Q: The target is a polymerase nucleotidyl transferase domain-containing protein from the Microgenomates group.

Target sequence: MTKQLKQEIDLVVSQLVANYKPEKVILFGSAARGDATEESDLDFLVIKAGVEQLQSHERYYQVSKIISHRVATDVLVYTPQEIKKRLYLEDPFIRQIWEEGMVVYGA

Starting antibody heavy (HC) and light (LC) chains, each numbered sequentially: VH: DVQLQESGPGLVKPSQSLSLTCSVTGYSISKAFLWNWIRQFPGNKLEWMGYIVNDSLIYYNPSLKNRVSITRDTSKNQFFLKLNSVTAEDTARYYCTRRGDGRDYWGQGTLVTVSA VL: DIVMTQSQKFMSTSVGDRVSITCKASQNVGDDLAWYQQKPGQSPKLLIYSASKRATGVPDRFTGSGSGTDFTLTINNMKSEDLADYFCQQHYSLTDTFGAGTKLELK

Structure prediction before any mutation:
């Protein structure tokens, strides 16, 4: 992982922690696998309690107003219960995030 | 194909710690499943104790959180239960399980008796 | 914690009968309800998950129904091998909880 990409990751995480206060943030995709360049997209899974009444696009909207970024950045927001349910149902996308992802907040 | 087997001491003295091992064959515990410990008391009551998905995602039954820990060693394909400060009320059959979408795998269980 | 209540501790039945075992949750658990069968000297065996989906290898004489707070396990054409304890368990919350069980006996 390059120094510049690490700095972008740290910026996004610090904004989420300060302004959204999630339980956990996981970096996944090419950046987590070590395949990323400074031009690669950043993909974050954000675990946030208490948002189960919001649809996915509403959660994304809340986050998109908080973070600033110079690299294309995707954020997925799930509750802890939703993560447990997807793991119980063996969702291959969620399982891959936990197998290959890097916990960047809330270890 | 997937098999889980519990092992550990069958007799533990009060105030000591109970330590159990779940040995898994036919599948890797590094895969992100719910790897659980569940116990069954005399009288058949079942209690979920906690699960580990990986080292960063572990959840414990709140009634046991201060006494219970679950860890793993992927190089041995094992995960572990430690229960501190046991009393006679911790006497139970302890199971390790992999729980998921229509395919549960359970060990045969190991009886642990807490007695002086 | 979500309390799971199985109001009947024992049920008497005959081979060939249709048997219904009930379970009530103390709060809405959606369809996140499982049924387990346990025969003497054996570990629990998953029969039904997600309220109505049969686990792998479970005969179709076992059916699950209900949602929210009221759930039923039905055994059609009862067989002697179906004599067991039956437990419901919710997998909605982060803390799984089980009912106290229903023992199915021959008349």
């Amino acid at each position: 992982m390059t120094k510049q990409l690490k700095q972008e990751i740290d910026l996004v995480v610090s904004q989420l922690v300060a302004n959204y206060k999630p339980e956990k943030v996981i970096l996944f995709g090419s950046a987590a696998r070590g395949d990323a360049t400074e031009e690669s997209d950043l993909d974050f899974l954000v675990i946030k309690a208490g948002v189960e009444q919001l649809q996915s696009h509403e959660r994304y909207y809340q986050v998109s107003k908080i973070i600033s970024h110079r690299v294309a950045t995707d954020v997925l927001v799930y509750t802890p219960q939703e993560i447990k349910k997807r793991l119980y149902l063996e969702d291959p996308f969620i399982r891959q995030i936990w197998e290959e992802g890097m916990v960047v907040y809330g270890a | 194909d997937v098999q889980l087997q519990e092992s550990g001491p069958g007799l533990v003295k009060p105030s000591q710690s109970l330590s159990l091992t779940c040995s898994v064959t036919g599948y890797s515990i590094s895969k992100a499943f719910l790897w659980n410990w569940i116990r069954q008391f005399p009288g058949n009551k079942l209690e979920w104790m906690g699960y580990i998905v990986n080292d960063s995602l572990i959840y414990y039954n709140p009634s046991l959180k201060n006494r219970v820990s679950i860890t793993r060693d992927t190089s041995k394909n094992q995960f572990f239960l430690k229960l501190n400060s046991v009393t006679a009320e911790d006497t139970a059959r302890y199971y390790c399980t992999r729980r998921g979408d229509g395919r549960d795998y359970w060990g045969q269980g190991t009886l642990v008796t807490v007695s002086a | 914690d979500i309390v799971m209540t199985q109001s009947q501790k024992f049920m008497s039945t005959s081979v060939g009968d249709r048997v219904s075992i009930t379970c009530k949750a103390s709060q809405n658990v959606g369809d996140d309800l499982a049924w387990y069968q346990q025969k003497p000297g054996q570990s629990p065996k998953l029969l039904i998950y997600s309220a109505s989906k049969r686990a792998t290898g479970v005969p179709d004489r076992f059916t699950g129904s209900g949602s929210g707070t009221d759930f039923t396990l039905t055994i059609n054409n009862m067989k002697s091998e179906d004599l067991a304890d039956y437990f419901c368990q919710q997998h909605y919350s982060l803390t799984d909880t089980f009912g106290a069980g229903t023992k199915l006996e021959l008349k």

A: All structures and changes in binding described here are predicted, not measured.

Q: The first design combines HC S30N, HC G100M and LC Y92E. The original residues only graze the target: HC Ser30 at Glu99, HC Gly100 at Tyr88 and Glu90, and LC Tyr92 at Gln81. What's the predicted binding outcome?

A: A large reduction. HC Met100 packs against target Glu90, but HC Arg98 loses its salt bridge to that residue, and HC Ala32 its backbone hydrogen bond to target Arg95. Those losses may matter, though no single substitution can be blamed.

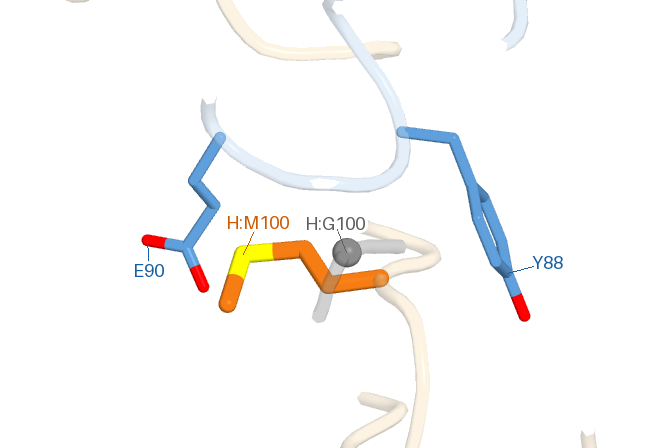
HC G100M beside Tyr88 and Glu90, with the old side chain gray, the new one orange and target residues blue. Each close-up shows one of several predicted models, with close polar atoms joined by dashes; the text counts only contacts that most of the models share.

Q: Is HC G100D alone, replacing that glycine in CDR-H3, likely to harm binding?

A: Yes, likely harmful. HC Asp100 gains a backbone hydrogen bond to target Tyr88 but puts a negative charge beside target Glu90. Repulsion probably outweighs the gain.

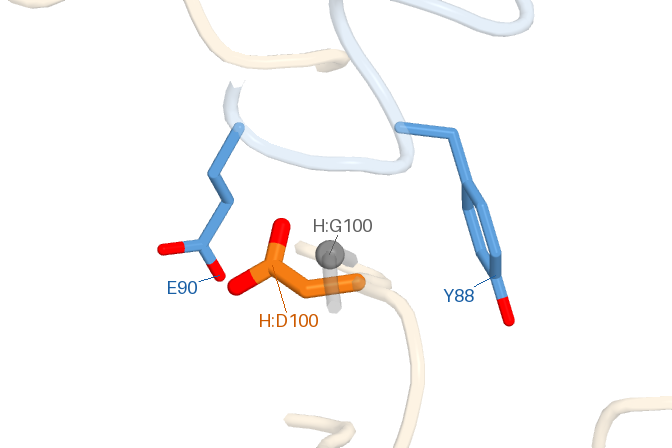
HC G100D with target Tyr88 and Glu90.

Q: HC Lys31 brushes target Arg95 and Glu99, HC Phe33 packs against target Glu90 and Arg95, and HC Val53 against target Leu87. With HC K31Q, F33P and V53G, is the predicted complex more or less stable?

A: Much less stable, with no reliable binding pose. Proline may distort CDR-H1 and glycine removes a hydrophobic contact, but their effects cannot be separated.

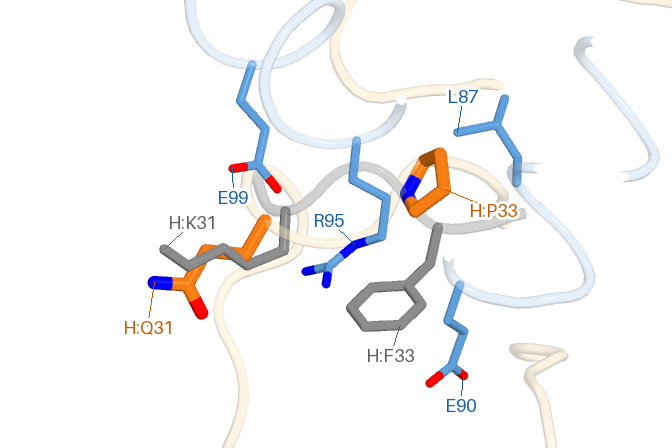
HC F33P and K31Q, laid onto the earlier design's pose, with target Leu87, Glu90, Arg95 and Glu99.

Q: Could HC G100E, at the glycine skimming target Tyr88 and Glu90, give a tighter hold?

A: No, a looser hold is predicted. HC Glu100 crowds target Glu90, which loses its salt bridge with HC Arg98. Both acids fare poorly here, pointing to charge repulsion.

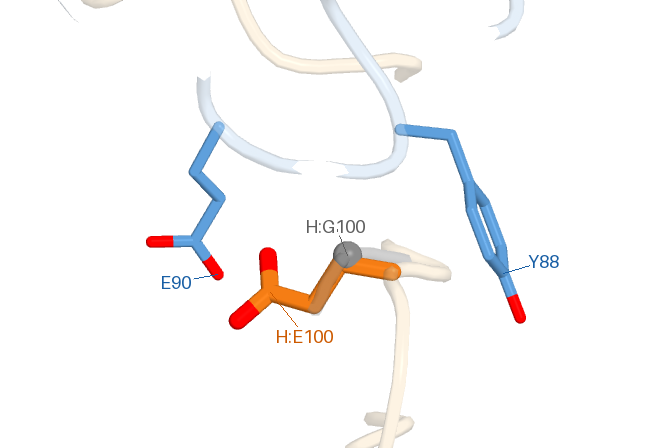
HC G100E with target Tyr88 and Glu90.

Q: LC Ser50, in CDR-L2, lightly touches target Leu89. With LC S50T, does the binder hold on more firmly?

A: No, about as firmly as before in the prediction. Threonine's contact is just as faint, so its extra methyl seems to add little. The starting design remains the best design so far.

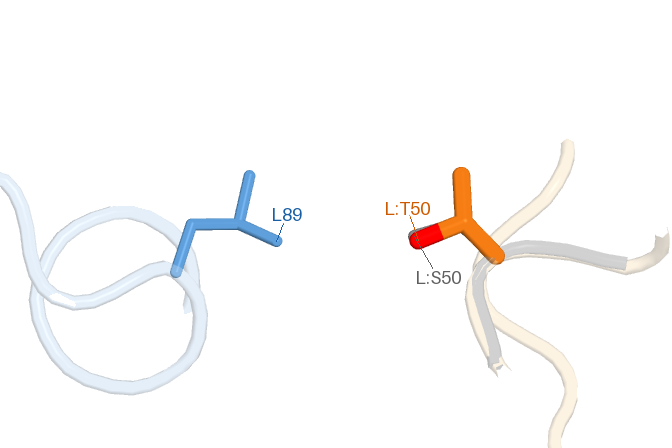
LC S50T with target Leu89.

Q: What's the predicted outcome of HC G100S, again at the glycine near target Tyr88 and Glu90?

A: An improvement, making this the best design so far. HC Ser100 packs against target Glu90 and hydrogen-bonds to it. A small, neutral hydroxyl can donate to the carboxylate without the repulsion an acid brings, which probably explains the gain.

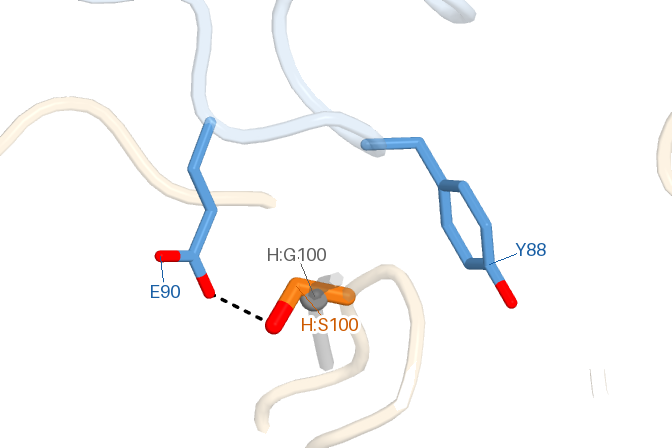
HC G100S with target Tyr88 and Glu90.

Q: LC His91, in CDR-L3, rests against target Tyr88. Is adding LC H91T likely to be harmful?

A: Yes, likely harmful. LC Thr91 loses that contact and only grazes target Lys84. It is probably too short to reach the tyrosine ring.

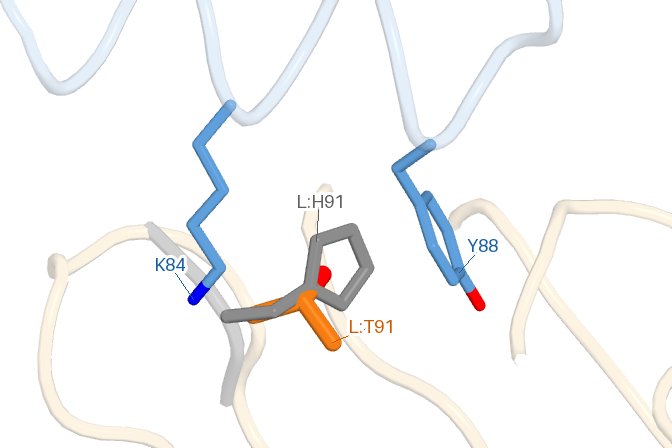
LC H91T with target Lys84 and Tyr88.

Q: HC Asn54 hydrogen-bonds to the backbone of target Trp98. LC Leu94 packs against target Pro80, Gln81 and Lys84, and LC Asp96 forms a salt bridge with that lysine. Do HC N54A, LC L94N and LC D96M make the complex more or less stable?

A: Much less stable, by prediction, and no dependable pose emerges. Removing a hydrogen-bonding group, a hydrophobic surface and a complementary charge together is plausibly too much.

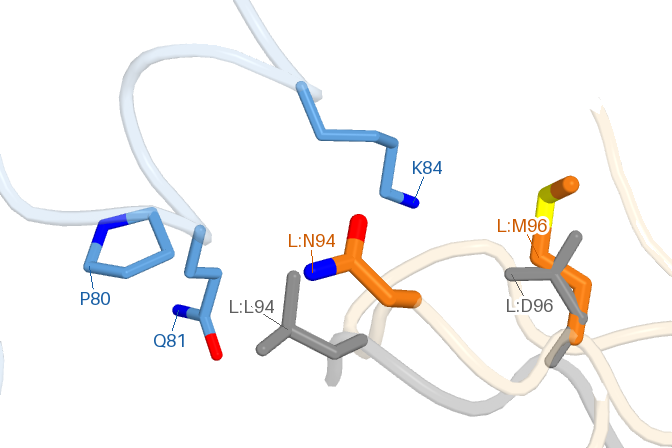
LC L94N and D96M with target Pro80, Gln81 and Lys84.

Q: Could HC S30A, at the CDR-H1 serine grazing target Glu99, tighten the hold?

A: No, the predicted hold stays similar. Alanine makes the same marginal contact, suggesting the hydroxyl contributes little. It is not carried forward.

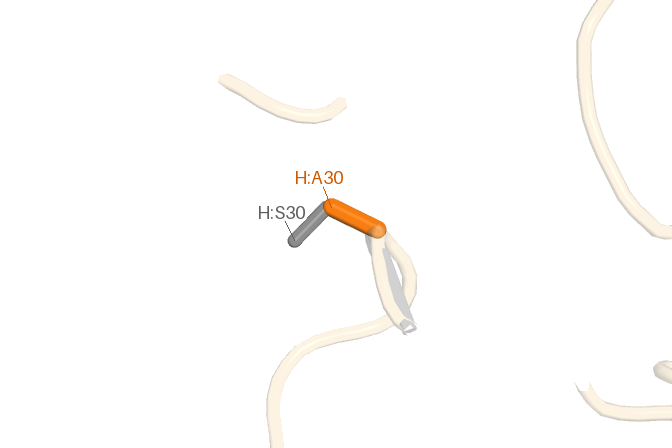
HC S30A, with no target residue close enough to be drawn.

Q: HC Lys31 brushes target Arg95 and Glu99, and HC Arg99 brushes target Tyr88. HC Asp101 packs against target Tyr88 and Leu89, with a backbone-to-backbone hydrogen bond to the tyrosine. With HC K31R, R99T and D101E, is the grip firmer?

A: Yes, it is predicted to be firmer, and these join HC G100S in the best design so far. HC Arg31 forms a salt bridge with target Glu99, despite lying near the positive target Arg95. HC Thr99 packs against target Tyr88, while HC Glu101 keeps the aspartate's contacts. The new bridge and packing may both help, but neither is tested alone.

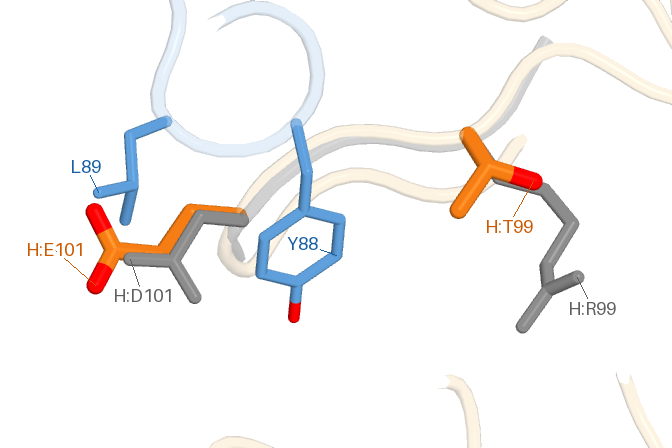
HC D101E and R99T with target Tyr88 and Leu89.

Q: HC Tyr51 lies against target Lys84 and HC Leu57 against target Trp98, while LC Ser50 now has no steady contact. What's the predicted outcome of HC Y51H, HC L57K and LC S50Y?

A: A large reduction, leaving the pose uncertain. Shrinking one CDR-H2 packing residue and charging another could disrupt the fit, as could the added light-chain bulk.

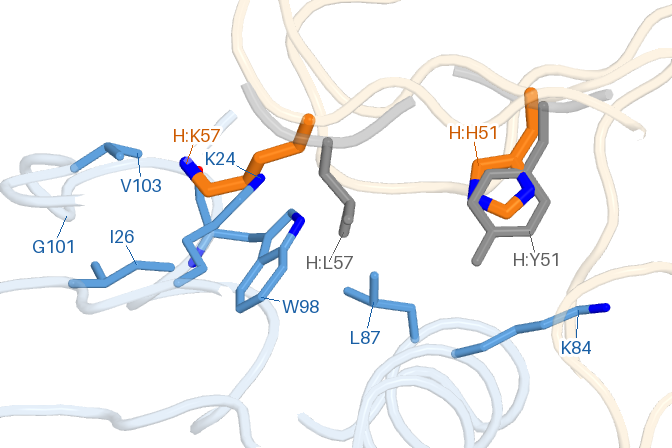
HC L57K and Y51H with nearby target residues, including Lys24, Lys84, Leu87 and Trp98.

Q: HC Ala32 sits against target Arg95 and Glu99, its backbone hydrogen-bonded to the latter. HC Thr99 packs against target Tyr88, and HC Arg103 now forms a salt bridge with target Glu90. Are HC A32R, T99S and R103L likely to be harmful?

A: Yes, likely very harmful, and no trustworthy pose is found. HC Arg32 might crowd and repel target Arg95, and leucine cannot keep the salt bridge, but the cause remains unresolved.

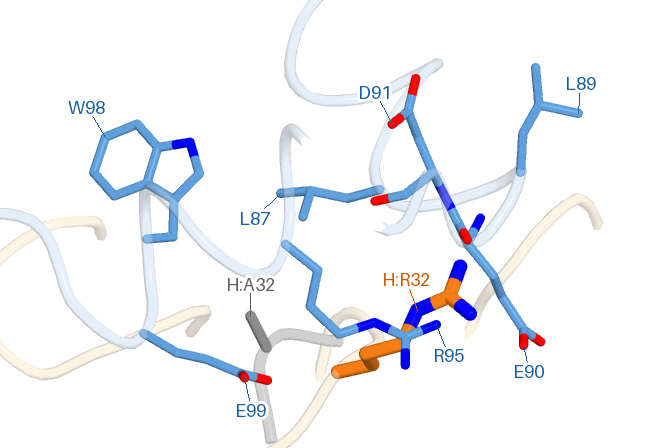
HC A32R, laid onto the earlier design's pose, with target residues including Glu90, Arg95 and Glu99.

Q: The backbone of HC Ser56 hydrogen-bonds to target Lys24. Is the complex more or less stable with HC S56E?

A: About equally stable in the prediction, so serine stays. HC Glu56 keeps the bond and adds packing against target Val103. A backbone bond needs no particular side chain, which may explain the tolerance.

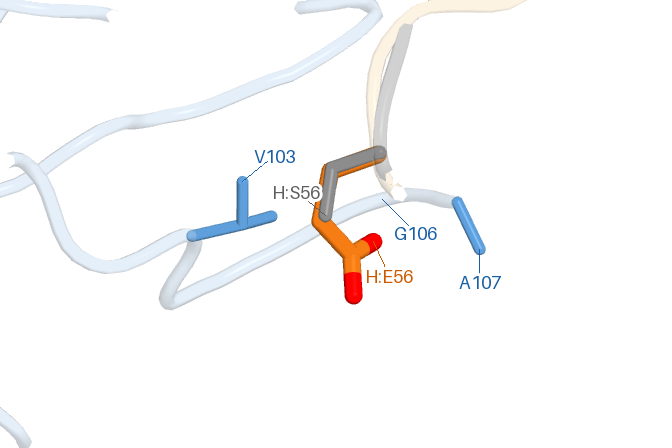
HC S56E with target Val103, Gly106 and Ala107.

Q: HC Phe33 packs against target Glu90 and Arg95, while HC Thr99 and LC His91 flank target Tyr88. Could HC F33H, HC T99N and LC H91R give a tighter hold?

A: No, a looser hold is expected. HC His33 trades packing against target Arg95 for a hydrogen bond, and HC Asn99 hardly reaches target Tyr88, though LC Arg91 still packs there. HC Arg98 replaces HC Arg103 as the partner of target Glu90. Several new hydrogen bonds apparently fail to offset the lost packing.

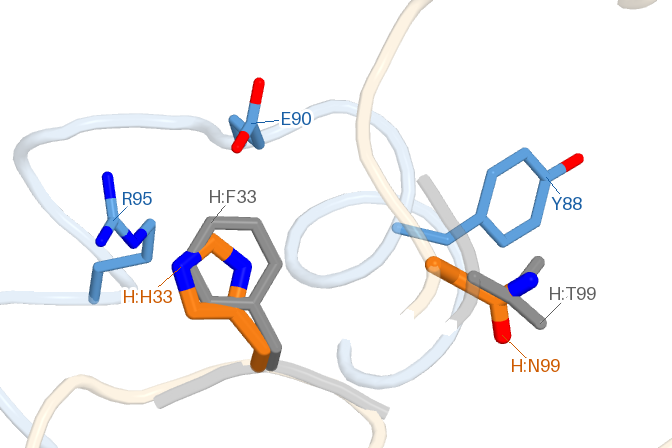
HC F33H and T99N with target Tyr88, Glu90 and Arg95.

Q: HC Arg31 pairs with target Glu99, HC Phe33 lies against target Glu90 and Arg95, and HC Ser100 hydrogen-bonds to that Glu90. With HC R31F, F33W and S100R, does the binder hold on more firmly?

A: No, far less firmly, as modelled. HC Trp33 keeps the packing and HC Arg100 forms a salt bridge with target Glu90, where HC Arg98 again replaces HC Arg103. However, HC Phe31 cannot pair with target Glu99. That loss, or the added bulk, may be responsible.

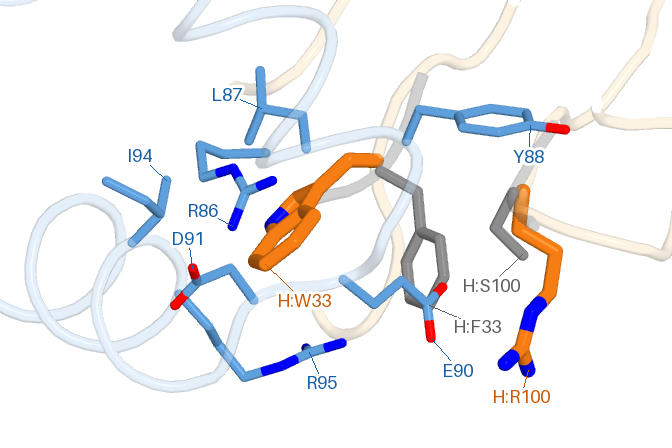
HC F33W and S100R with target residues including Tyr88, Glu90 and Arg95.

Q: HC Val53, in CDR-H2, contacts target Leu87. What's the predicted outcome of HC V53Y?

A: A reduction. HC Tyr53 reaches both Leu87 and Trp98 on the target, but HC Arg31, Ala32 and Leu34 each lose some packing. The larger ring probably nudges CDR-H1 out of its fit.

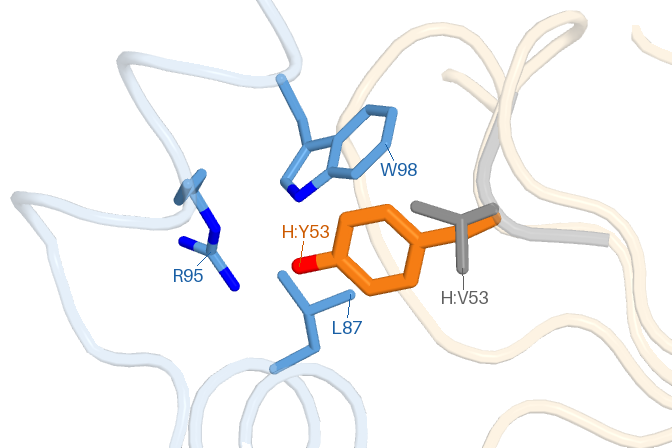
HC V53Y with target Leu87, Arg95 and Trp98.

Q: HC Leu34 packs against target Lys84, Leu87 and Tyr88, HC Ser100 hydrogen-bonds to target Glu90, and framework residue LC Tyr49 grazes target Tyr88. Are HC L34S, HC S100F and LC Y49Q likely to be harmful?

A: Yes, likely very harmful, with no convincing pose. Losing the leucine's hydrophobic surface and the serine's hydroxyl are plausible causes, though their shares are unknown.

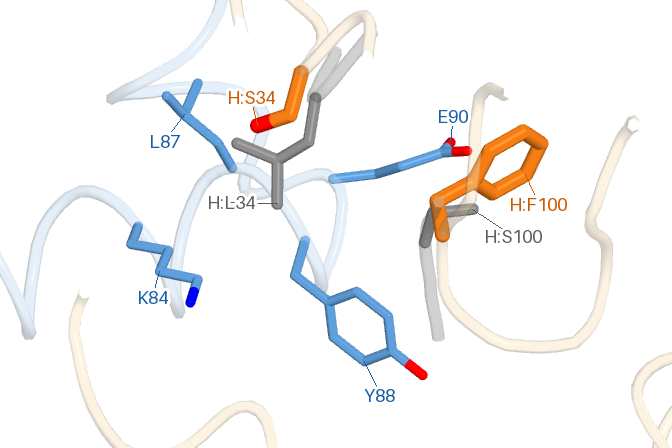
HC S100F and L34S with target Lys84, Leu87, Tyr88 and Glu90.

Q: Which design is best overall?

A: The one carrying HC K31R, R99T, G100S and D101E. It has a confidently modelled interface and is predicted to bind far better than the start.

Its sequence: VH: DVQLQESGPGLVKPSQSLSLTCSVTGYSISRAFLWNWIRQFPGNKLEWMGYIVNDSLIYYNPSLKNRVSITRDTSKNQFFLKLNSVTAEDTARYYCTRTSEGRDYWGQGTLVTVSA VL: DIVMTQSQKFMSTSVGDRVSITCKASQNVGDDLAWYQQKPGQSPKLLIYSASKRATGVPDRFTGSGSGTDFTLTINNMKSEDLADYFCQQHYSLTDTFGAGTKLELK

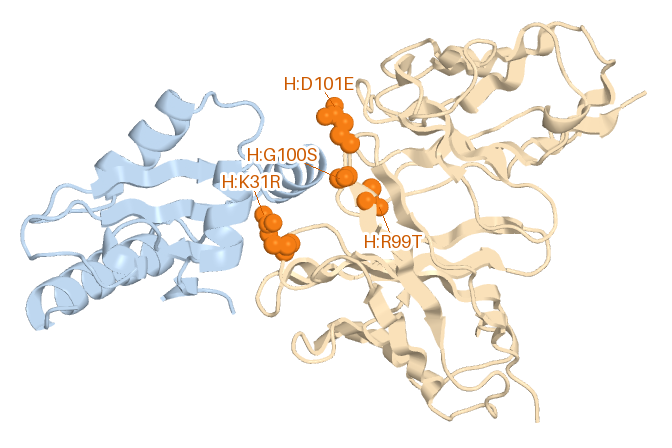
The final complex, with the target pale blue, the binder pale orange and side chains that differ from the start as orange spheres.

Q: What does this target want from a binder?

A: The predictions favor a small, neutral hydrogen-bond donor at HC position 100, facing target Glu90, and disfavor acids there. They favor packing around target Tyr88 from LC His91, with HC Leu34, Thr99 and Glu101 alongside, and compact HC Val53 over tyrosine against target Leu87.

Other preferences are less certain because they rest on combined substitutions or contacts alone. The favored design matches charges: HC Arg31 with target Glu99, HC Arg103 with target Glu90, LC Asp96 with target Lys84, and LC Asp32 with target Lys85. It keeps small HC Ala32 and aromatic HC Phe33 against target Arg95, HC Asn54 and Leu57 at target Trp98, and HC Tyr51 and LC Leu94 against target Lys84.

HC positions 30 and 56 and LC position 50 tolerate the single substitutions tried. Elsewhere, the predictions argue against giving up snug packing for extra polar contacts, or adding bulk that disturbs neighboring residues.